Our target is copper resistance protein C, a bacterial protein that binds copper. The site we are looking at spans strands and loops, with charged and hydrophobic side chains close together.

Here is the target sequence: MASSASSLRYALIALAGMLATPAALAHAHLTQQNPAANAQVTASPQALTLNFSEGVEPAFSGATLTGPQKEQIKTGKATRNEQDKTQLIIPLVQSLETGKYTVDWHVVSVDGHKTKGQYSFSVK

And here is our starting nanobody: QLQLVETGGGLVKPGGSLRLSCVVSGFTVGSYGMAWVRQAPGKELEWVSSITSDDGFTYYEDSVKGRFTISTDNAKNTLYLQMSSLKPEDTAVYYCARISSTDDDDPDLHWGQGTQVTVSS

Folding the sequences together gives this model.
């Protein structure tokens, strides 16, 4: 009934409103993080989890975690959540001390698109 | 059944060019995201370039942008990497890879045996 027409109208409105190309909608975009961007957490997380708008290839994806002294924090190997293939998981191999942390991430989506970005969070 | 075979590596002087080829069987090269990756001695695997399925967009790691070109030839079921202005830091084993699907039937990354590229004076 209206679902196909509604989907097309939403896509056209989004493209017209942003003057964006369809390619922007095909790229893996970071949609959610835990810890969230700009969050202040009171306990050291066990892992970083990054959710994307499409499936990611963990072998070509990852993140660098930088601590408050600008030191690189050692992490485990990036993996993909097998029950949510849009989620990249970066295990933390040691507790994080108090301070601000910067995450520089890069992903290759399952269809071959490359994207990268950055966010920060703090541990109290 | 699935096979990816890289060829075209060799020894080349800085500033030189090589074209790597990856002949695939068991699938159609244009139906999947495809990538070139490399591993230099003592280094981790590094993504170099990818080409998307269906729309053919190309992506490059910053250090090779403008020097390397990824392409496919569907008639020959072959993925290419044209490399020019080669530098010693491009020395590595280069692998052709089919990027994994979100499909449960074939979730694994598939890659070939690699071809050695050595850039030396």

Both chains are numbered sequentially, without an antibody scheme. The site takes in target V108 through K114, along with loop residues including E57, F60, R80 and K85. Every structure and binding effect here is computed rather than measured.

We make substitutions only in the nanobody, always on the best design so far, which we call the baseline. Our first baseline has no reliably predicted pose.

## Design 1: T52S, S101P, L109I

Swapped into the baseline, T52S in CDR2 and S101P and L109I in CDR3 impair predicted binding. Neither molecule settles into a clear pose, so contacts cannot tell us why.

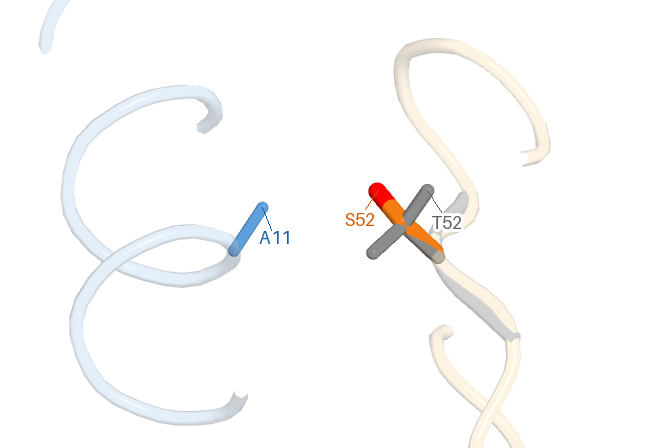
T52S near target A11, with the old binder laid onto the new pose, the old side chain gray, the new orange and the target blue. Dashes in these pictures mark polar contacts in a single prediction; the discussion ignores those that don't recur across predictions.

## Design 2: F57S, P107D

When F57S and P107D are modeled, the complex is stabilized, and we keep both. We now have a pose to read. In CDR3, D107 forms a salt bridge with target K85, despite the like charge of target E82 nearby, while S57 in CDR2 just grazes target H113. The salt bridge is a tempting explanation, but we cannot separate the two substitutions.

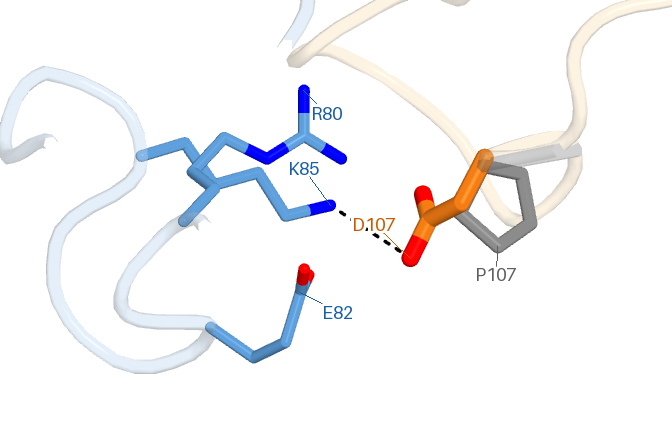
P107D with target R80, E82 and K85.

## Design 3: T52S, I99G, S100G

Grafting T52S, I99G and S100G onto the baseline loosens its predicted grip. Beforehand, T52 rests against target D111, G112 and H113. In CDR3, I99 lies against target E57, F60 and V110, and S100 hydrogen-bonds to that same glutamate. Now the pose is uncertain, perhaps because glycine cannot replace isoleucine's hydrophobic packing.

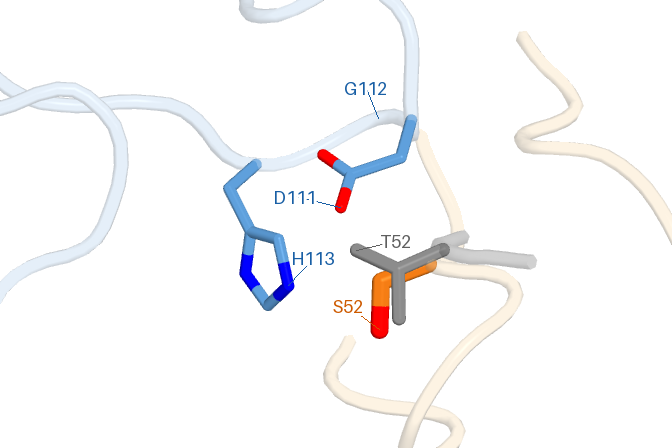
T52S with target D111, G112 and H113.

## Design 4: I51D, S53Y, S100F

Together, I51D, S53Y and S100F appear to impair predicted binding severely. In the baseline, I51 brushes target D111, S53 makes a backbone-to-backbone hydrogen bond with it, and S100 bonds to target E57. No dependable pose remains. An acid beside an acid may repel, and two aromatic rings may crowd the space that serines occupy.

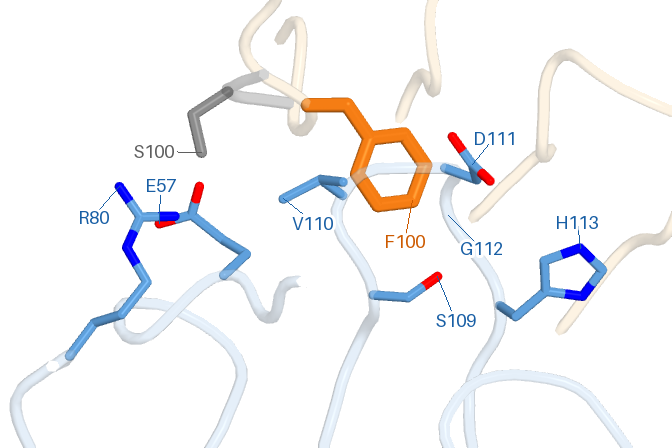
S100F laid onto the earlier pose, near target E57, R80 and V110.

## Design 5: T52Y, D107S

Our model suggests that T52Y with D107S greatly hinders recognition of the target. The nanobody can no longer be placed reliably. Tyrosine may be too large for threonine's spot against target D111 to H113, and serine has no charge to pair with target K85.

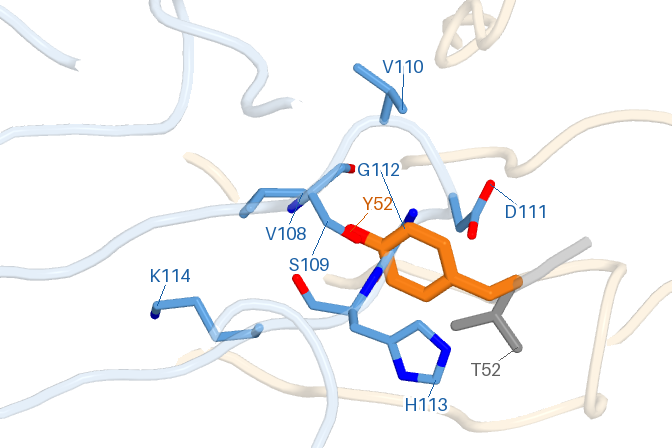
T52Y laid onto the earlier pose, against target V108 through K114.

## Design 6: T52L, D107E

Swapped into the baseline, T52L and D107E sharply weaken predicted binding, again leaving no clear pose. These gentler changes affect the same contacts. Leucine adds bulk beside target G112, and glutamate keeps the charge facing target K85 but lengthens its reach, so size may matter at either position.

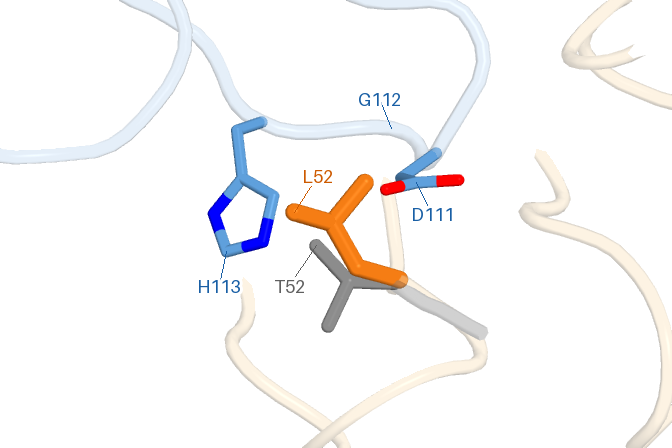
T52L laid onto the earlier pose, beside target D111, G112 and H113.

## Design 7: I51N, T52S, D104Q

When we model I51N, T52S and D104Q, the complex is stabilized, and this becomes our baseline. S52 trades some of threonine's packing for hydrogen bonds to target H113 and the backbone of target D111. N51 lightly touches target D111 and G112, while position 104 in CDR3 gives up its faint contact with target K85. The new bonds may help, though no single substitution can take the credit.

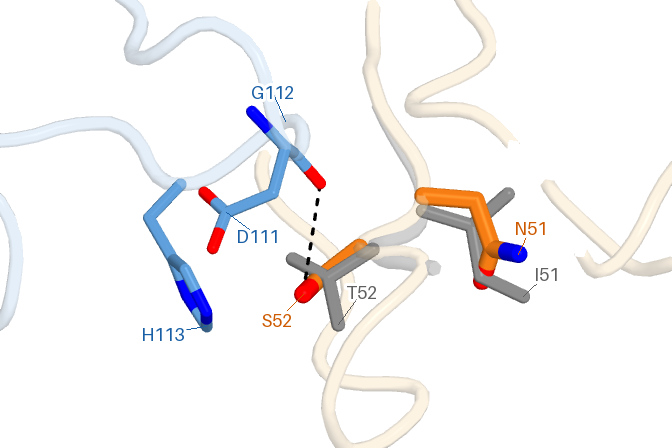
T52S and I51N with target D111, G112 and H113.

## Design 8: S50G, S52L, I99M

Grafting on S50G, S52L and I99M loosens the predicted grip dramatically, and the pose becomes uncertain. We remove two CDR2 hydroxyls: S50 bonds to the backbone of target G112, and S52 to target D111 and H113. Flexible methionine may also fit target E57 and V110 less well than isoleucine does.

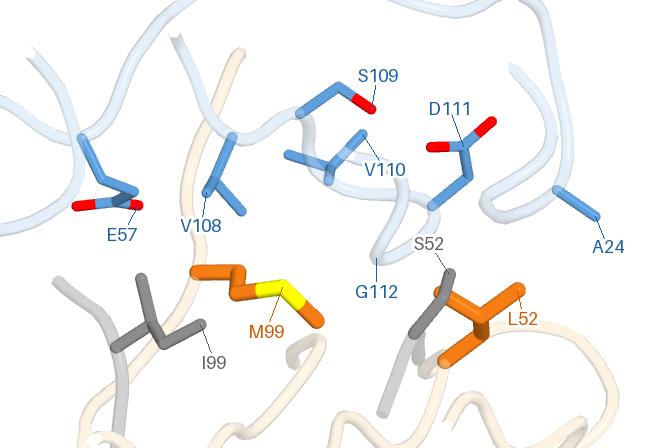
I99M and S52L with target E57 and V108 through G112.

## Design 9: T102P, D107E

T102P with D107E appears to impair modeled binding badly. In CDR3, T102 sits against target K85 and V110, whereas proline makes no lasting contact. E107 still forms the salt bridge with target K85, so keeping that bridge is not enough. Lost packing, a stiffer loop or the longer acid could each contribute.

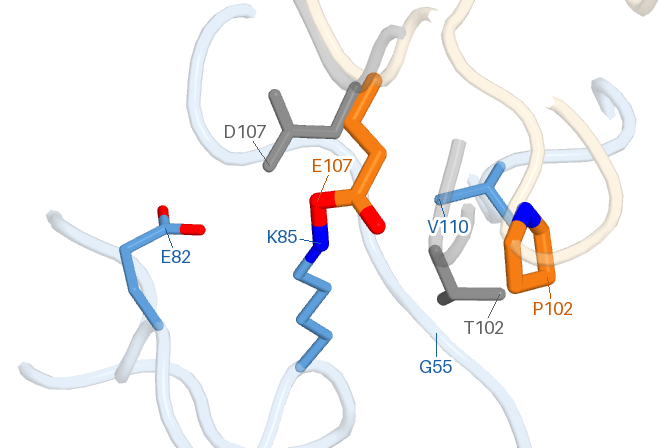
D107E and T102P with target E82, K85 and V110.

## Design 10: S57G, Y59H

Our model suggests that S57G and Y59H, both in CDR2, strongly hinder recognition. Y59 covers target G112, H113 and K114. Histidine keeps the hydrogen bond to target H113 but loses the packing on G112, and glycine drops serine's light touch on H113. Nanobody D55 gains a bond to that histidine, which evidently does not compensate. A smaller ring or a floppier loop may be the cause.

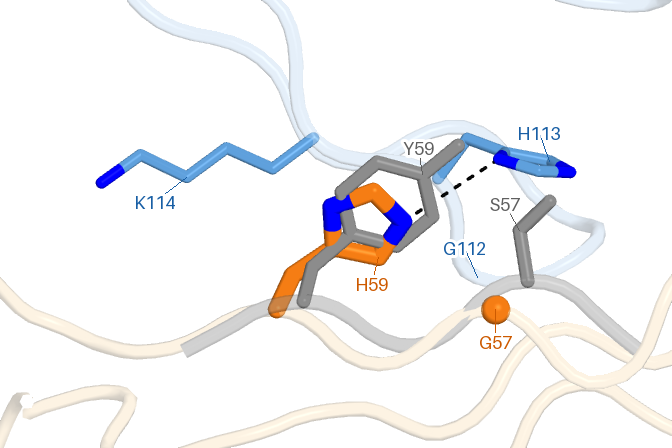
Y59H and S57G with target G112, H113 and K114.

## Design 11: I99G, T102E, D107E

Swapped into the baseline, I99G, T102E and D107E greatly reduce predicted binding, with no trustworthy pose. All three alter CDR3 contacts. We strip away the side chain lying on target E57 and V110, put a charge where threonine meets target V110, and lengthen the partner of target K85. Any of these could hurt.

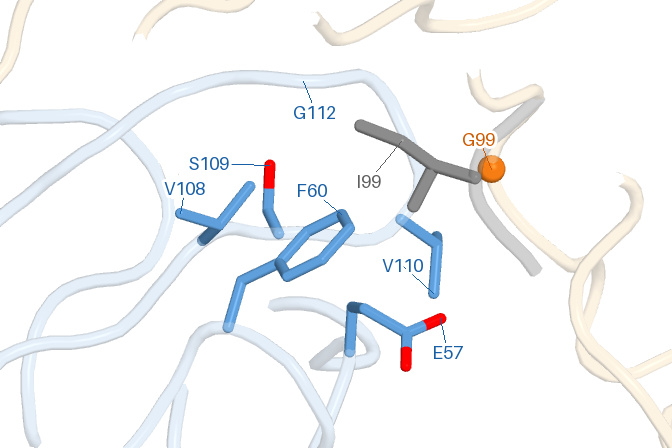
I99G laid onto the earlier pose, near target E57, F60 and V110.

## Design 12: D55K, S57A, Y59T

When D55K, S57A and Y59T are modeled, the complex is heavily destabilized and its pose unresolved. D55 and S57 only skim the target, so we might suspect the loss of the tyrosine ring across target G112 to K114. Still, the charge reversal near target H27 and H113 could matter too.

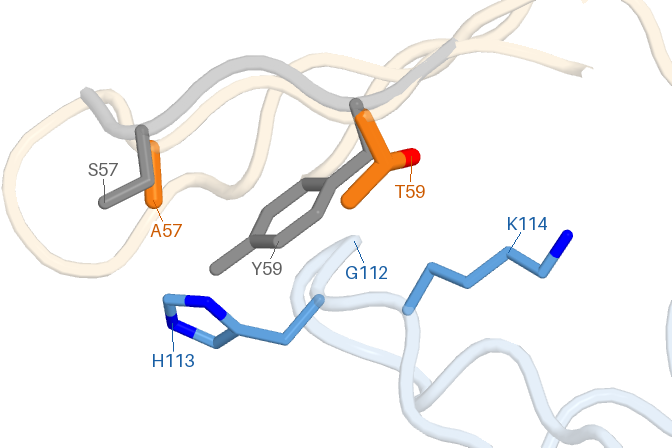
Y59T and S57A laid onto the earlier pose, beside target G112, H113 and K114.

## Design 13: D54A, Y59H, T102S

Grafting D54A, Y59H and T102S onto the baseline loosens its predicted grip. In CDR2, A54 removes a like charge beside target D111, but positions 54 and 59 both lose hydrogen bonds to target H113. S102 scarcely reaches target V110, and nanobody S100 loses its backbone bond to target E57. These losses seem to outweigh new contacts from S57 to target H113 and from I99 to target F60.

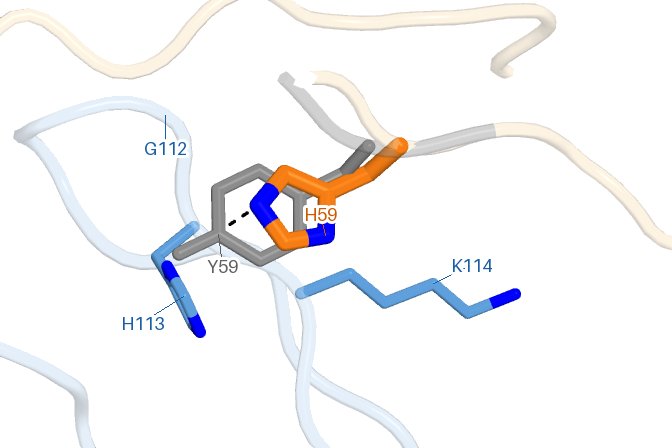
Y59H with target G112, H113 and K114.

## Design 14: S52T, S100G

S52T with S100G appears to improve predicted binding, and we carry both forward. Threonine returns, exchanging serine's hydrogen bonds for packing across target D111 to H113. G100 gives up bonds to target E57 and R80 and pairs backbone to backbone with target V110. Nearby, T102 shifts onto target D111, and D107 picks up target V110. Glycine may let CDR3 settle closer, though it is not tested alone.

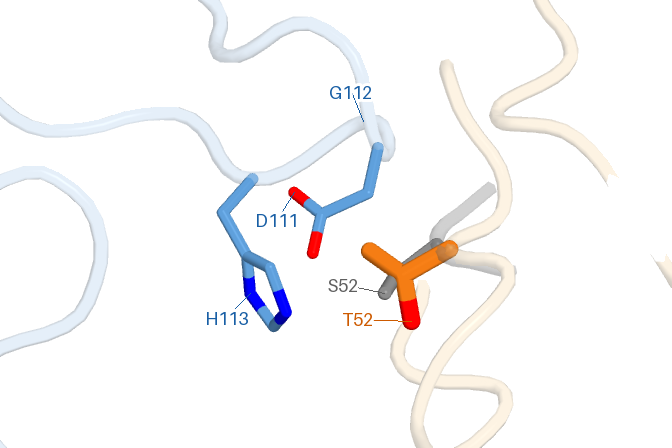
S52T with target D111, G112 and H113.

## Design 15: S50R, G100A

Our model suggests that S50R and G100A severely hinder recognition, and no reliable pose survives. Both original residues hydrogen-bond to the target backbone, S50 at G112 and G100 at V110. Such close approaches may leave no room for arginine, or possibly even for alanine's methyl group.

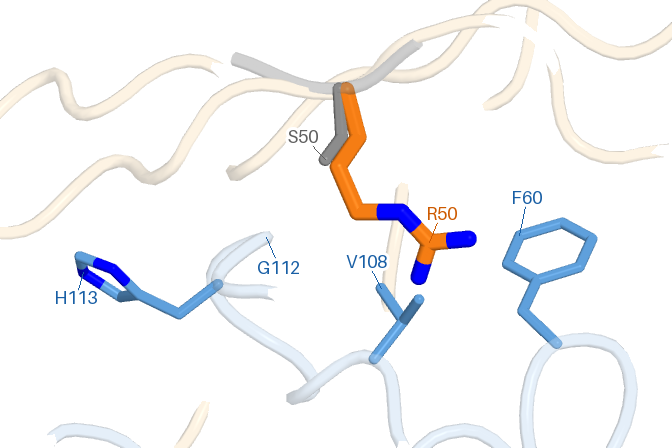
S50R laid onto the earlier pose, near target F60, V108, G112 and H113.

## What this target wants

Design 14 is our best overall, with far better predicted binding than the start and a confidently modeled interface. It carries I51N, F57S, S100G, D104Q and P107D.

Here is its sequence: QLQLVETGGGLVKPGGSLRLSCVVSGFTVGSYGMAWVRQAPGKELEWVSSNTSDDGSTYYEDSVKGRFTISTDNAKNTLYLQMSSLKPEDTAVYYCARIGSTDQDDDDLHWGQGTQVTVSS

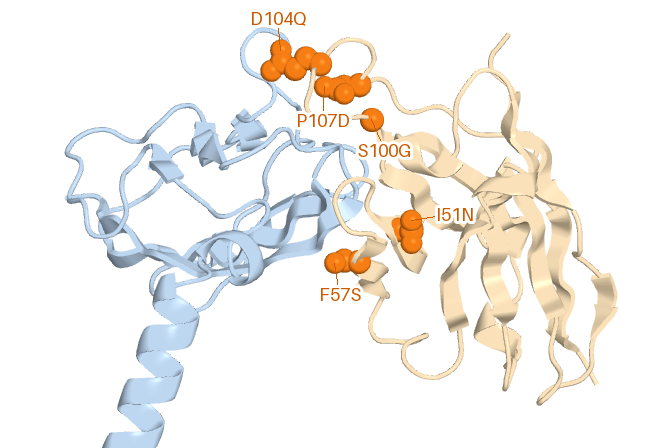
The whole final complex, with the target pale blue, the nanobody pale orange and side chains that differ from the start as orange spheres.

In CDR2, the predictions favor small polar residues against target D111 to H113: serine at 50 and 53, and threonine or serine at 52. Nanobody D54 and Y59 both hydrogen-bond to target H113, and the tyrosine also covers target K114.

Around target F60, they favor hydrophobic side chains, with I99 and L109 from CDR3 joined by framework V37 and W47. Elsewhere in CDR3, they favor glycine at 100 for backbone pairing with target V110, threonine at 102, and aspartate at 107 facing target K85.

They argue against bulk at nanobody positions 50, 52, 53 and 100, against shrinking Y59 or I99, and against replacing T102 or D107. Since every design changes several residues at once, each of these preferences remains an inference.